# Shaping a minibinder against a DUF1376 protein

The target is a bacterial DUF1376 domain-containing protein.

Target sequence: MPVITRSDLQYEYSWTPVNGDNPKLTGKPDDVLLNRKEGYEVLAFLVHFCRSWNDADGKPLTRAHALKAERLIHLHLPSDVRSRMDVSEWLADNWESYT

Starting binder sequence: ESRLVRSMRRYQKLLAKRDPNDPVVRAILSVEPESDESVIAALERALALARAIGNTEMAERLARRLAAIRKNPDQQLIPMIGAQ

In silico complex, binder last:
């Protein structure tokens, strides 16, 4: 069960339908650019981020972590941080700097 | 530089901010992480120290962190303690 669903998202996005399995969303997640305005891409990113990272105690990330990650992306992510790997690293580096 | 080494540096930064005077934290902060093996060894030594001095909370945190690393060595940890 995913940690977050479309109805949980906090901001406005475009929601462009894609064919069933979209290779850009599942094939090379770390080096693919994240379109932060596209709801399916943001949702898939947040689910993947919470599956790939844990809190400092090694506990699984929660819905609250997913919502905070979304908020940080929306409000604070610099425009030159674009690949999914770079976004994940930016979130980790800046997590304690924002609420 | 490996993801585990970067994750260890994030962890050290968190611990230095929140618990700089804890003897187990000081032991962790004394290590310059250079390889996955050095990170794991440092955490194992810190866990042994935490148990030896009776710091059960830190011992539980370190044990969980080591278990997470062993389960998925590519997995990284964000710099926060507990659910937020």
């Amino acid at each position: 069960m995913p940690v977050i669903t479309r109805s949980d998202l906090q901001y406005e996005y475009s929601w462009t339908p894609v064919n069933g399995d979209n290779p850009k969303l599942t094939g090379k997640p770390d080096d693919v650019l994240l379109n932060r305005k596209e709801g399916y891409e943001v949702l898939a990113f947040l689910v993947h981020f919470c599956r790939s990272w844990n809190d400092a105690d090694g506990k699984p990330l929660t819905r609250a972590h997913a919502l905070k990650a979304e908020r940080l992306i929306h409000l604070h992510l610099p425009s030159d941080v674009r690949s999914r790997m770079d976004v994940s690293e930016w979130l980790a580096d800046n997590w304690e700097s924002y609420t | 530089e490996s993801r585990l080494v970067r994750s260890m540096r994030r962890y050290q930064k968190l611990l230095a901010k929140r618990d700089p005077n804890d003897p187990v934290v000081r032991a962790i902060l004394s290590v310059e992480p250079e390889s996955d093996e050095s990170v794991i060894a440092a955490l194992e030594r810190a866990l042994a120290l935490a148990r030896a001095i009776g710091n059960t909370e830190m011992a539980e945190r370190l044990a969980r962190r080591l278990a997470a690393i062993r389960k998925n060595p590519d997995q990284q940890l964000i710099p926060m303690i507990g659910a937020q």

All structures and binding outcomes here are computed predictions; none has been measured.

## Helix 1 and the loop

Binder R6, in helix 1, forms a salt bridge with target E89. In the binder's loop, M80 rests on target W95 and shares a backbone hydrogen bond with target A56. Would R6E with M80W loosen the starting design's grip?

Result: Yes, the predicted grip loosens, and no reliable pose emerges. Either change could be responsible. The starting design remains the baseline, the best so far.

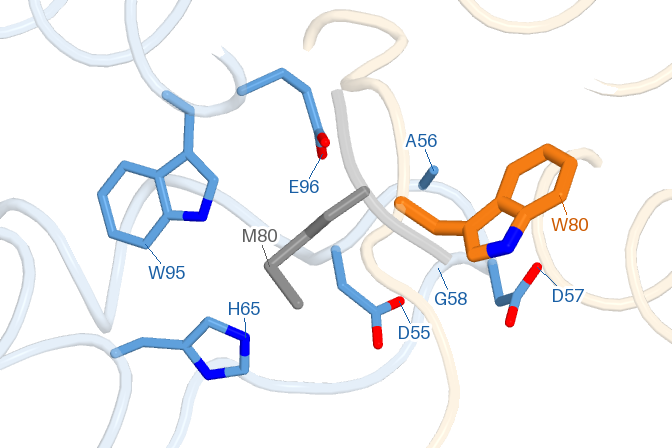
M80W overlaid on the baseline pose near target A56 and W95, with the old side chain gray, the new one orange and target residues blue. In every panel, a dashed line is a polar contact in that particular model; the discussion ignores those that don't recur across predictions.

Binder R10 lies against target A92 and pairs with target D93. Does R10A, together with R6E at the bridge to target E89, gain or lose affinity?

Result: It loses predicted affinity and has no dependable pose. Losing both salt bridges may explain this, though neither change is isolated.

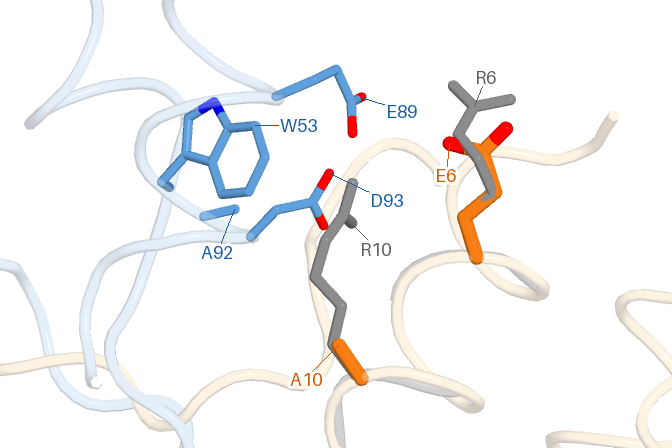
R6E and R10A overlaid on the baseline pose near target E89, A92 and D93.

M80T puts a smaller, polar side chain at the loop position touching target A56 and W95. Keep, cut or indifferent?

Result: Keep; modelled binding improves, and this becomes the baseline. T80 preserves both contacts, while binder I78 gains packing against target F49 and H65, and binder Q84 gains a backbone hydrogen bond to target K68. Threonine may help the surrounding loop settle.

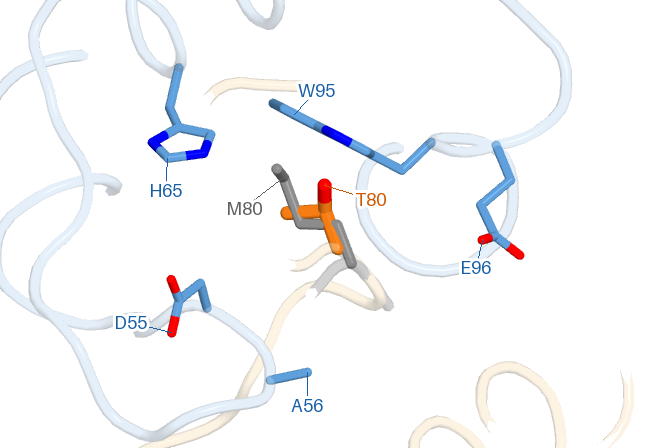
M80T beside target A56, H65 and W95.

Binder G82 makes a backbone hydrogen bond to target H65. Would G82S weaken the hold?

Result: Yes, the hold is predicted to weaken. S82 bonds instead to target E96 and W95, while binder Q75, T80 and I81 lose contacts with target N54, W95 and D57, respectively. The new bonds may pull the loop out of place.

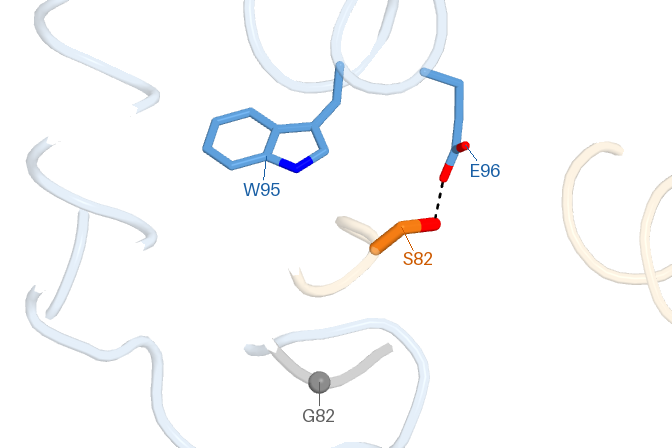
G82S near target W95 and E96, with the old binder overlaid on the new pose.

## Around target W53, N54 and A56

Binder Y11 touches target A56, while binder Q75 lies against target W53 and N54, hydrogen bonding to the latter. Does Y11F with Q75M raise or lower affinity?

Result: Computed affinity falls sharply, with no trustworthy pose. Both changes remove hydrogen-bonding groups, a possible cause, but their effects cannot be separated.

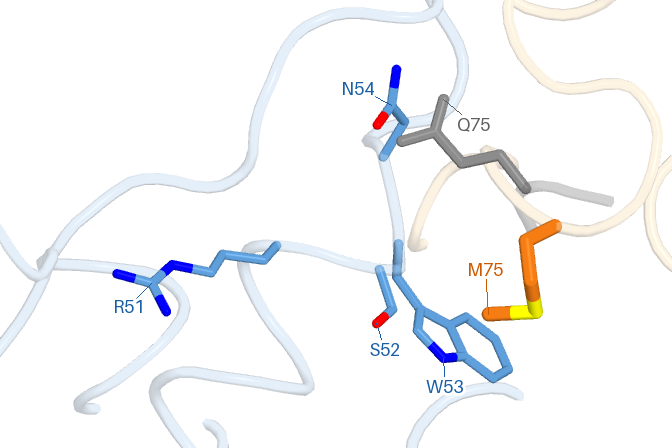
Q75M overlaid on the baseline pose near target W53 and N54.

Binder I78 nestles among target F49, W53, L61, H65, A92 and W95, and pairs its backbone with target N54 and A56. What is the call on I78H?

Result: Cut; predicted binding worsens. The pose is uncertain, but polar histidine probably suits this largely hydrophobic pocket less well than isoleucine.

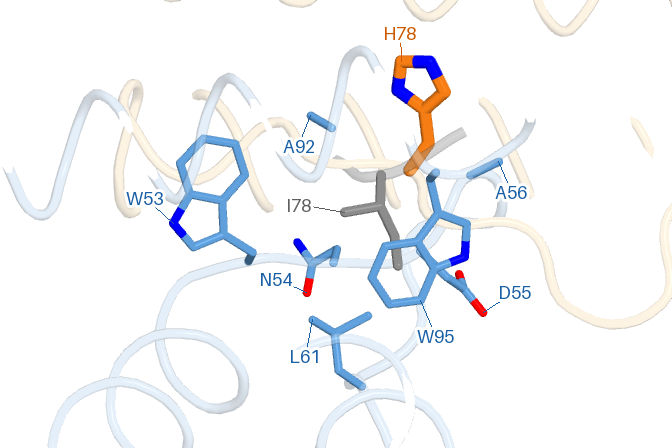
I78H among target W53, L61, A92 and W95.

Binder Q76 touches target W53, pairs backbones with target N54 and hydrogen bonds to target E89. Its neighbour L77 rests on target A56. Would Q76S with L77A cost the binder grip?

Result: Yes, the modelled grip becomes much looser. No pose is convincing, though shortening both side chains plausibly removes packing that steadies the loop.

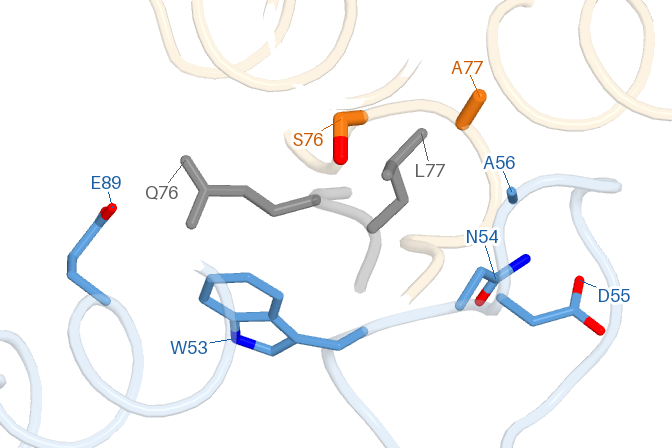
Q76S and L77A overlaid on the baseline pose near target W53, A56 and E89.

Q75A trims the side chain touching target W53 and N54, while I78F enlarges the one in the hydrophobic pocket. Is affinity gained or lost?

Result: A large loss is predicted, and the binder's placement is unclear. Phenylalanine may crowd the pocket, the missing glutamine may matter, or both.

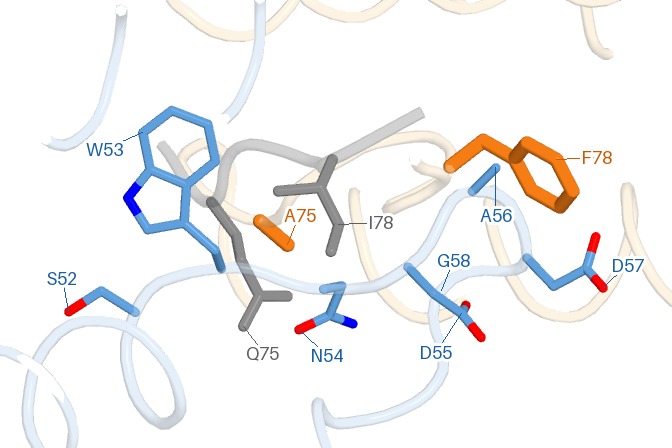
Q75A and I78F overlaid on the baseline pose near target W53, N54 and A56.

Q76T alone shortens the binder residue that meets target W53, N54 and E89. Is it worth keeping?

Result: Cut; computed binding is far worse, without a reliable pose. Threonine is probably too short to reach across target W53 as glutamine does, and its branching may disturb the backbone pairing.

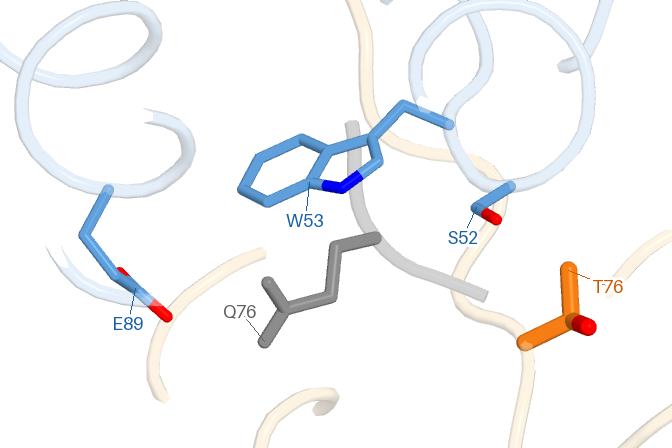
Q76T overlaid on the baseline pose near target W53 and E89.

## Around target D57, G58 and K59

Binder I81 sets a hydrocarbon side chain against the target's acidic D57. Would I81H loosen the grip?

Result: No, the predicted grip tightens greatly, and I81H joins the baseline. H81 still touches target D57 and adds a hydrogen bond, which likely suits the carboxylate better. Binder L14 gains contact with target E96, although binder K17 loses its salt bridge there and binder I78 leaves target H65.

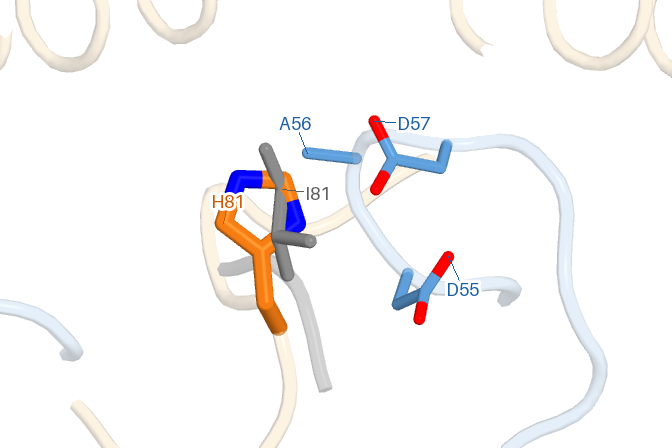
I81H beside target D55, A56 and D57.

In helix 4, binder R64 lies against target D57 and K59, close to the lysine's like charge. Does R64Q gain or lose affinity?

Result: It loses a great deal of predicted affinity and yields no dependable pose. Removing a repulsion might have helped, so the contacts offer no clear explanation.

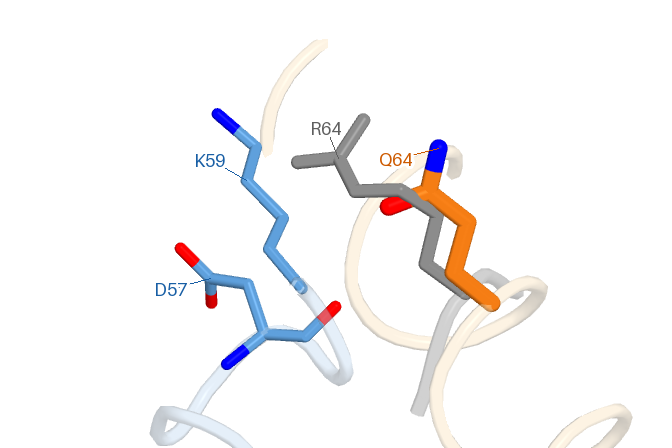
R64Q overlaid on the baseline pose near target D57 and K59.

Binder A68, also in helix 4, touches target G58. Is A68L a keep, a cut or a matter of indifference?

Result: Indifferent; modelled binding is about flat, so the baseline retains alanine. Leucine reaches target N54 as well as G58, but the extra contact apparently adds little.

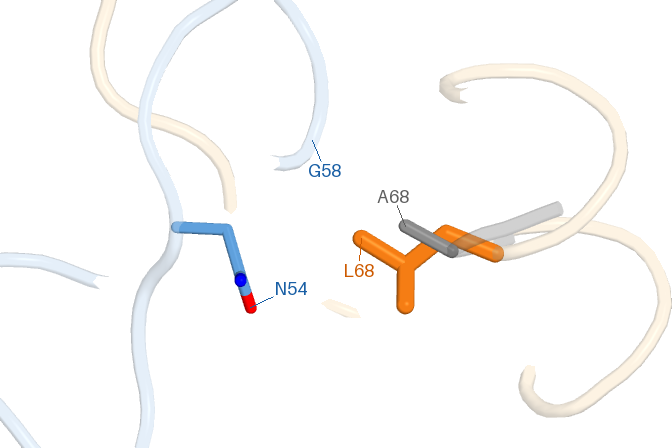
A68L beside target N54 and G58.

R64A removes the arginine beside target D57 and K59, and L77Y replaces a loop leucine that now rests on target N54. Would this mutant lose its hold?

Result: No, a firmer hold is predicted, and both changes carry forward. Binder A64 only grazes target D57, Y77 spreads over target N54, D55 and G58, and binder I78 regains target H65. The broad ring may supply the gain, since removing the charge through R64Q does not help, but neither change is tested alone.

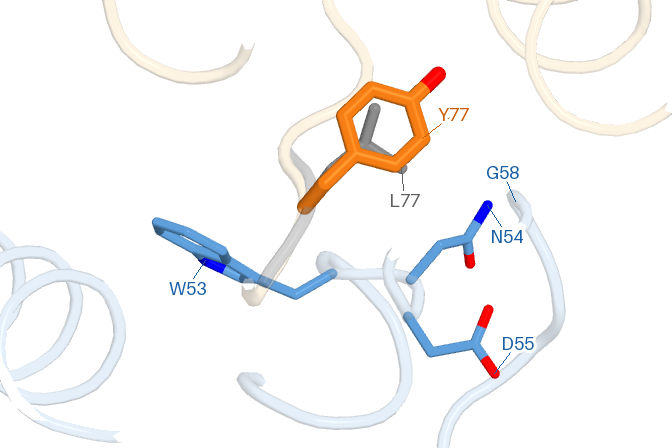
L77Y beside target N54, D55 and G58.

Binder K71, in helix 4, has no consistent target contact, while the backbone of binder G82 bonds to target D55 and H65. Which way does K71R with G82D move affinity?

Result: Computed affinity rises, and both enter the baseline. R71 brushes target G58. D82 keeps only the bond to target H65 and sits near the like charge of target E96, while binder H81 loses its hydrogen bond to target D57. These contacts do not explain the gain.

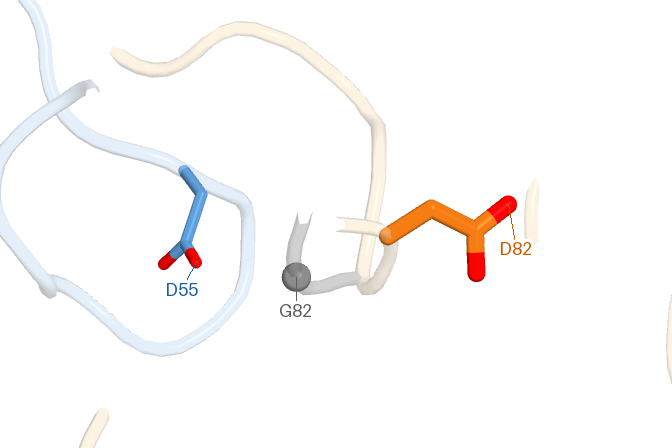
G82D near target D55.

## The loop beside target S52 and W53

Binder Q75 now bonds to the backbone of target S52 and touches target N54. Binder Q76 still meets target W53, N54 and E89. Should Q75R with Q76R be kept?

Result: Cut; predicted binding worsens. R75 hydrogen bonds to target R51, S52 and N54, but R76 loses target E89 and binder I78 loses target H65. The longer arginines may shift the loop enough to outweigh the added bonds.

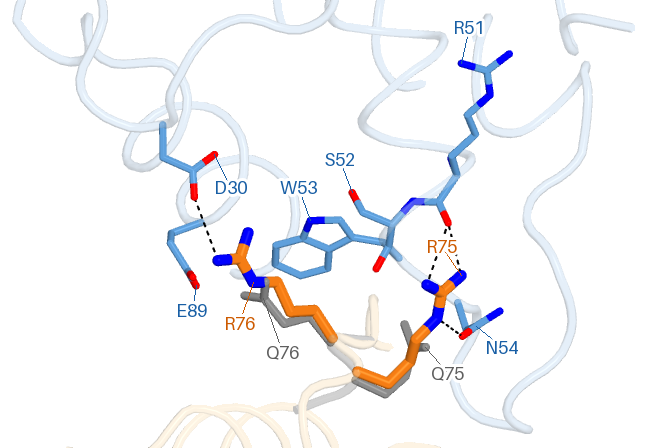
Q75R and Q76R near target R51, S52, N54 and E89.

Binder H81 now rests on target A56. Would H81D, combined with Q76R at the contact with target W53 and E89, loosen the grip?

Result: Yes, the expected grip loosens greatly. R76 trades its bond to target E89 for a salt bridge with target D30, D81 sits near target D57, and binder D82 loses target H65. Repulsion between binder D81 and target D57 plausibly contributes, though H81D is not isolated.

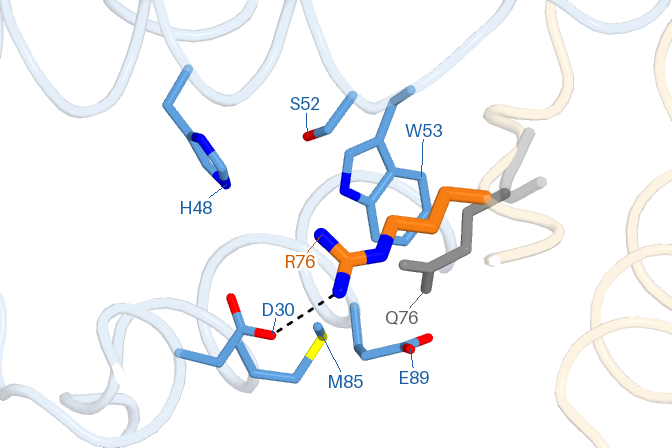
Q76R near target D30, W53 and E89.

## The helical contacts

Binder R10 now forms salt bridges with target E89 and D93 while lying against target A92. Does R10Y gain or lose affinity?

Result: Predicted affinity drops steeply, with no credible pose. Tyrosine cannot replace those charge pairs, which probably anchor helix 1.

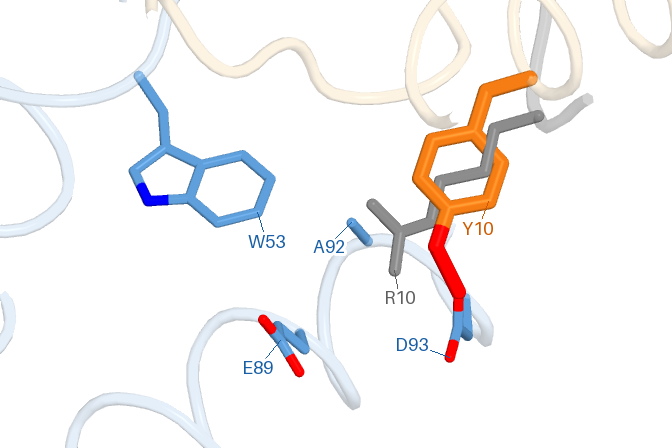
R10Y near target E89, A92 and D93.

Binder Y11 rests on target A56, and binder A68 just skims target G58. What is the verdict on Y11A with A68K?

Result: Cut; modelled binding is much worse, and the pose is unresolved. Losing the aromatic ring or accommodating a long, charged lysine could each be costly.

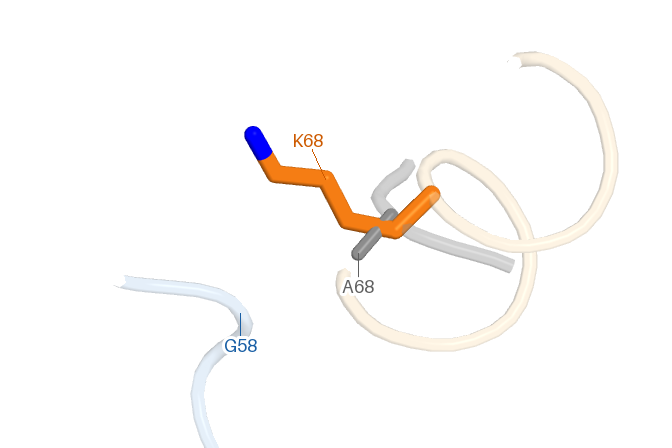
A68K near target G58.

R6E, by itself, reverses the binder charge paired with target E89. Would the baseline lose grip?

Result: No, the predicted grip stays about the same, and the baseline keeps R6. E6 sits near the like charge of target E89, which also loses its bonds to binder R10 and Q76. Those bonds thus seem dispensable here. This casts suspicion on M80W and R10A in the earlier pairs, although their baseline differs.

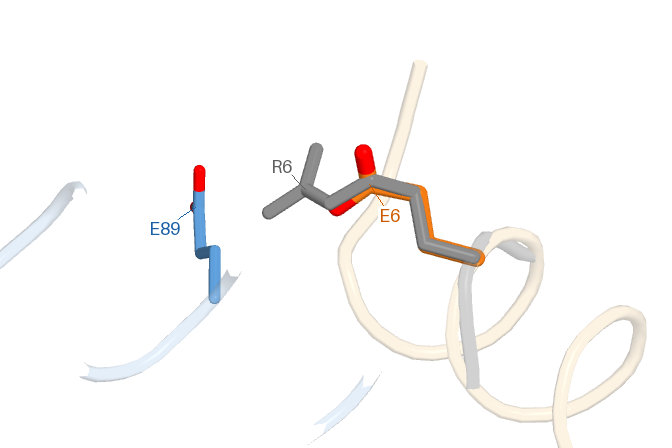
R6E beside target E89.

## What this target wants

The best design carries R64A, K71R, L77Y, M80T, I81H and G82D, and is predicted to bind far better than the start.

Final binder sequence: ESRLVRSMRRYQKLLAKRDPNDPVVRAILSVEPESDESVIAALERALALARAIGNTEMAERLAARLAAIRRNPDQQYIPTHDAQ

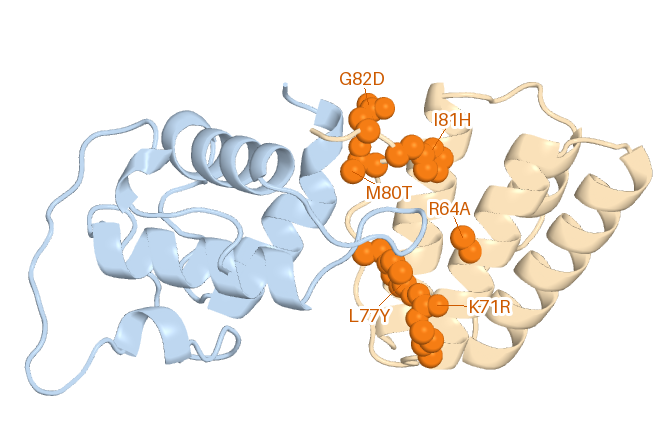
The whole final complex, with the target pale blue, the binder pale orange and side chains that differ from the start as orange spheres.

The predictions favor a binder loop that pairs its backbone with target N54 and A56 and places I78 in the pocket lined by target F49, W53, L61 and W95. Around that anchor, they favor glutamines at binder positions 75 and 76, a compact threonine at 80 and histidine at 81, the change with the largest predicted gain. Binder Y77 with A64, and R71 with D82, are supported only as pairs.

On helix 1, the predictions favor a positive R10 facing target D93, and probably tyrosine at 11. Binder position 6 tolerates a charge reversal, and position 68 in helix 4 tolerates leucine.

They disfavor histidine at binder position 78, threonine at 76, serine at 82, glutamine at 64 and tyrosine at 10. Paired changes also suggest avoiding bulky rings at 78 and 80, arginine at 76 and an acid at 81. Extra hydrogen bonds alone do not ensure better predicted binding, especially when the loop gives up existing contacts to make them.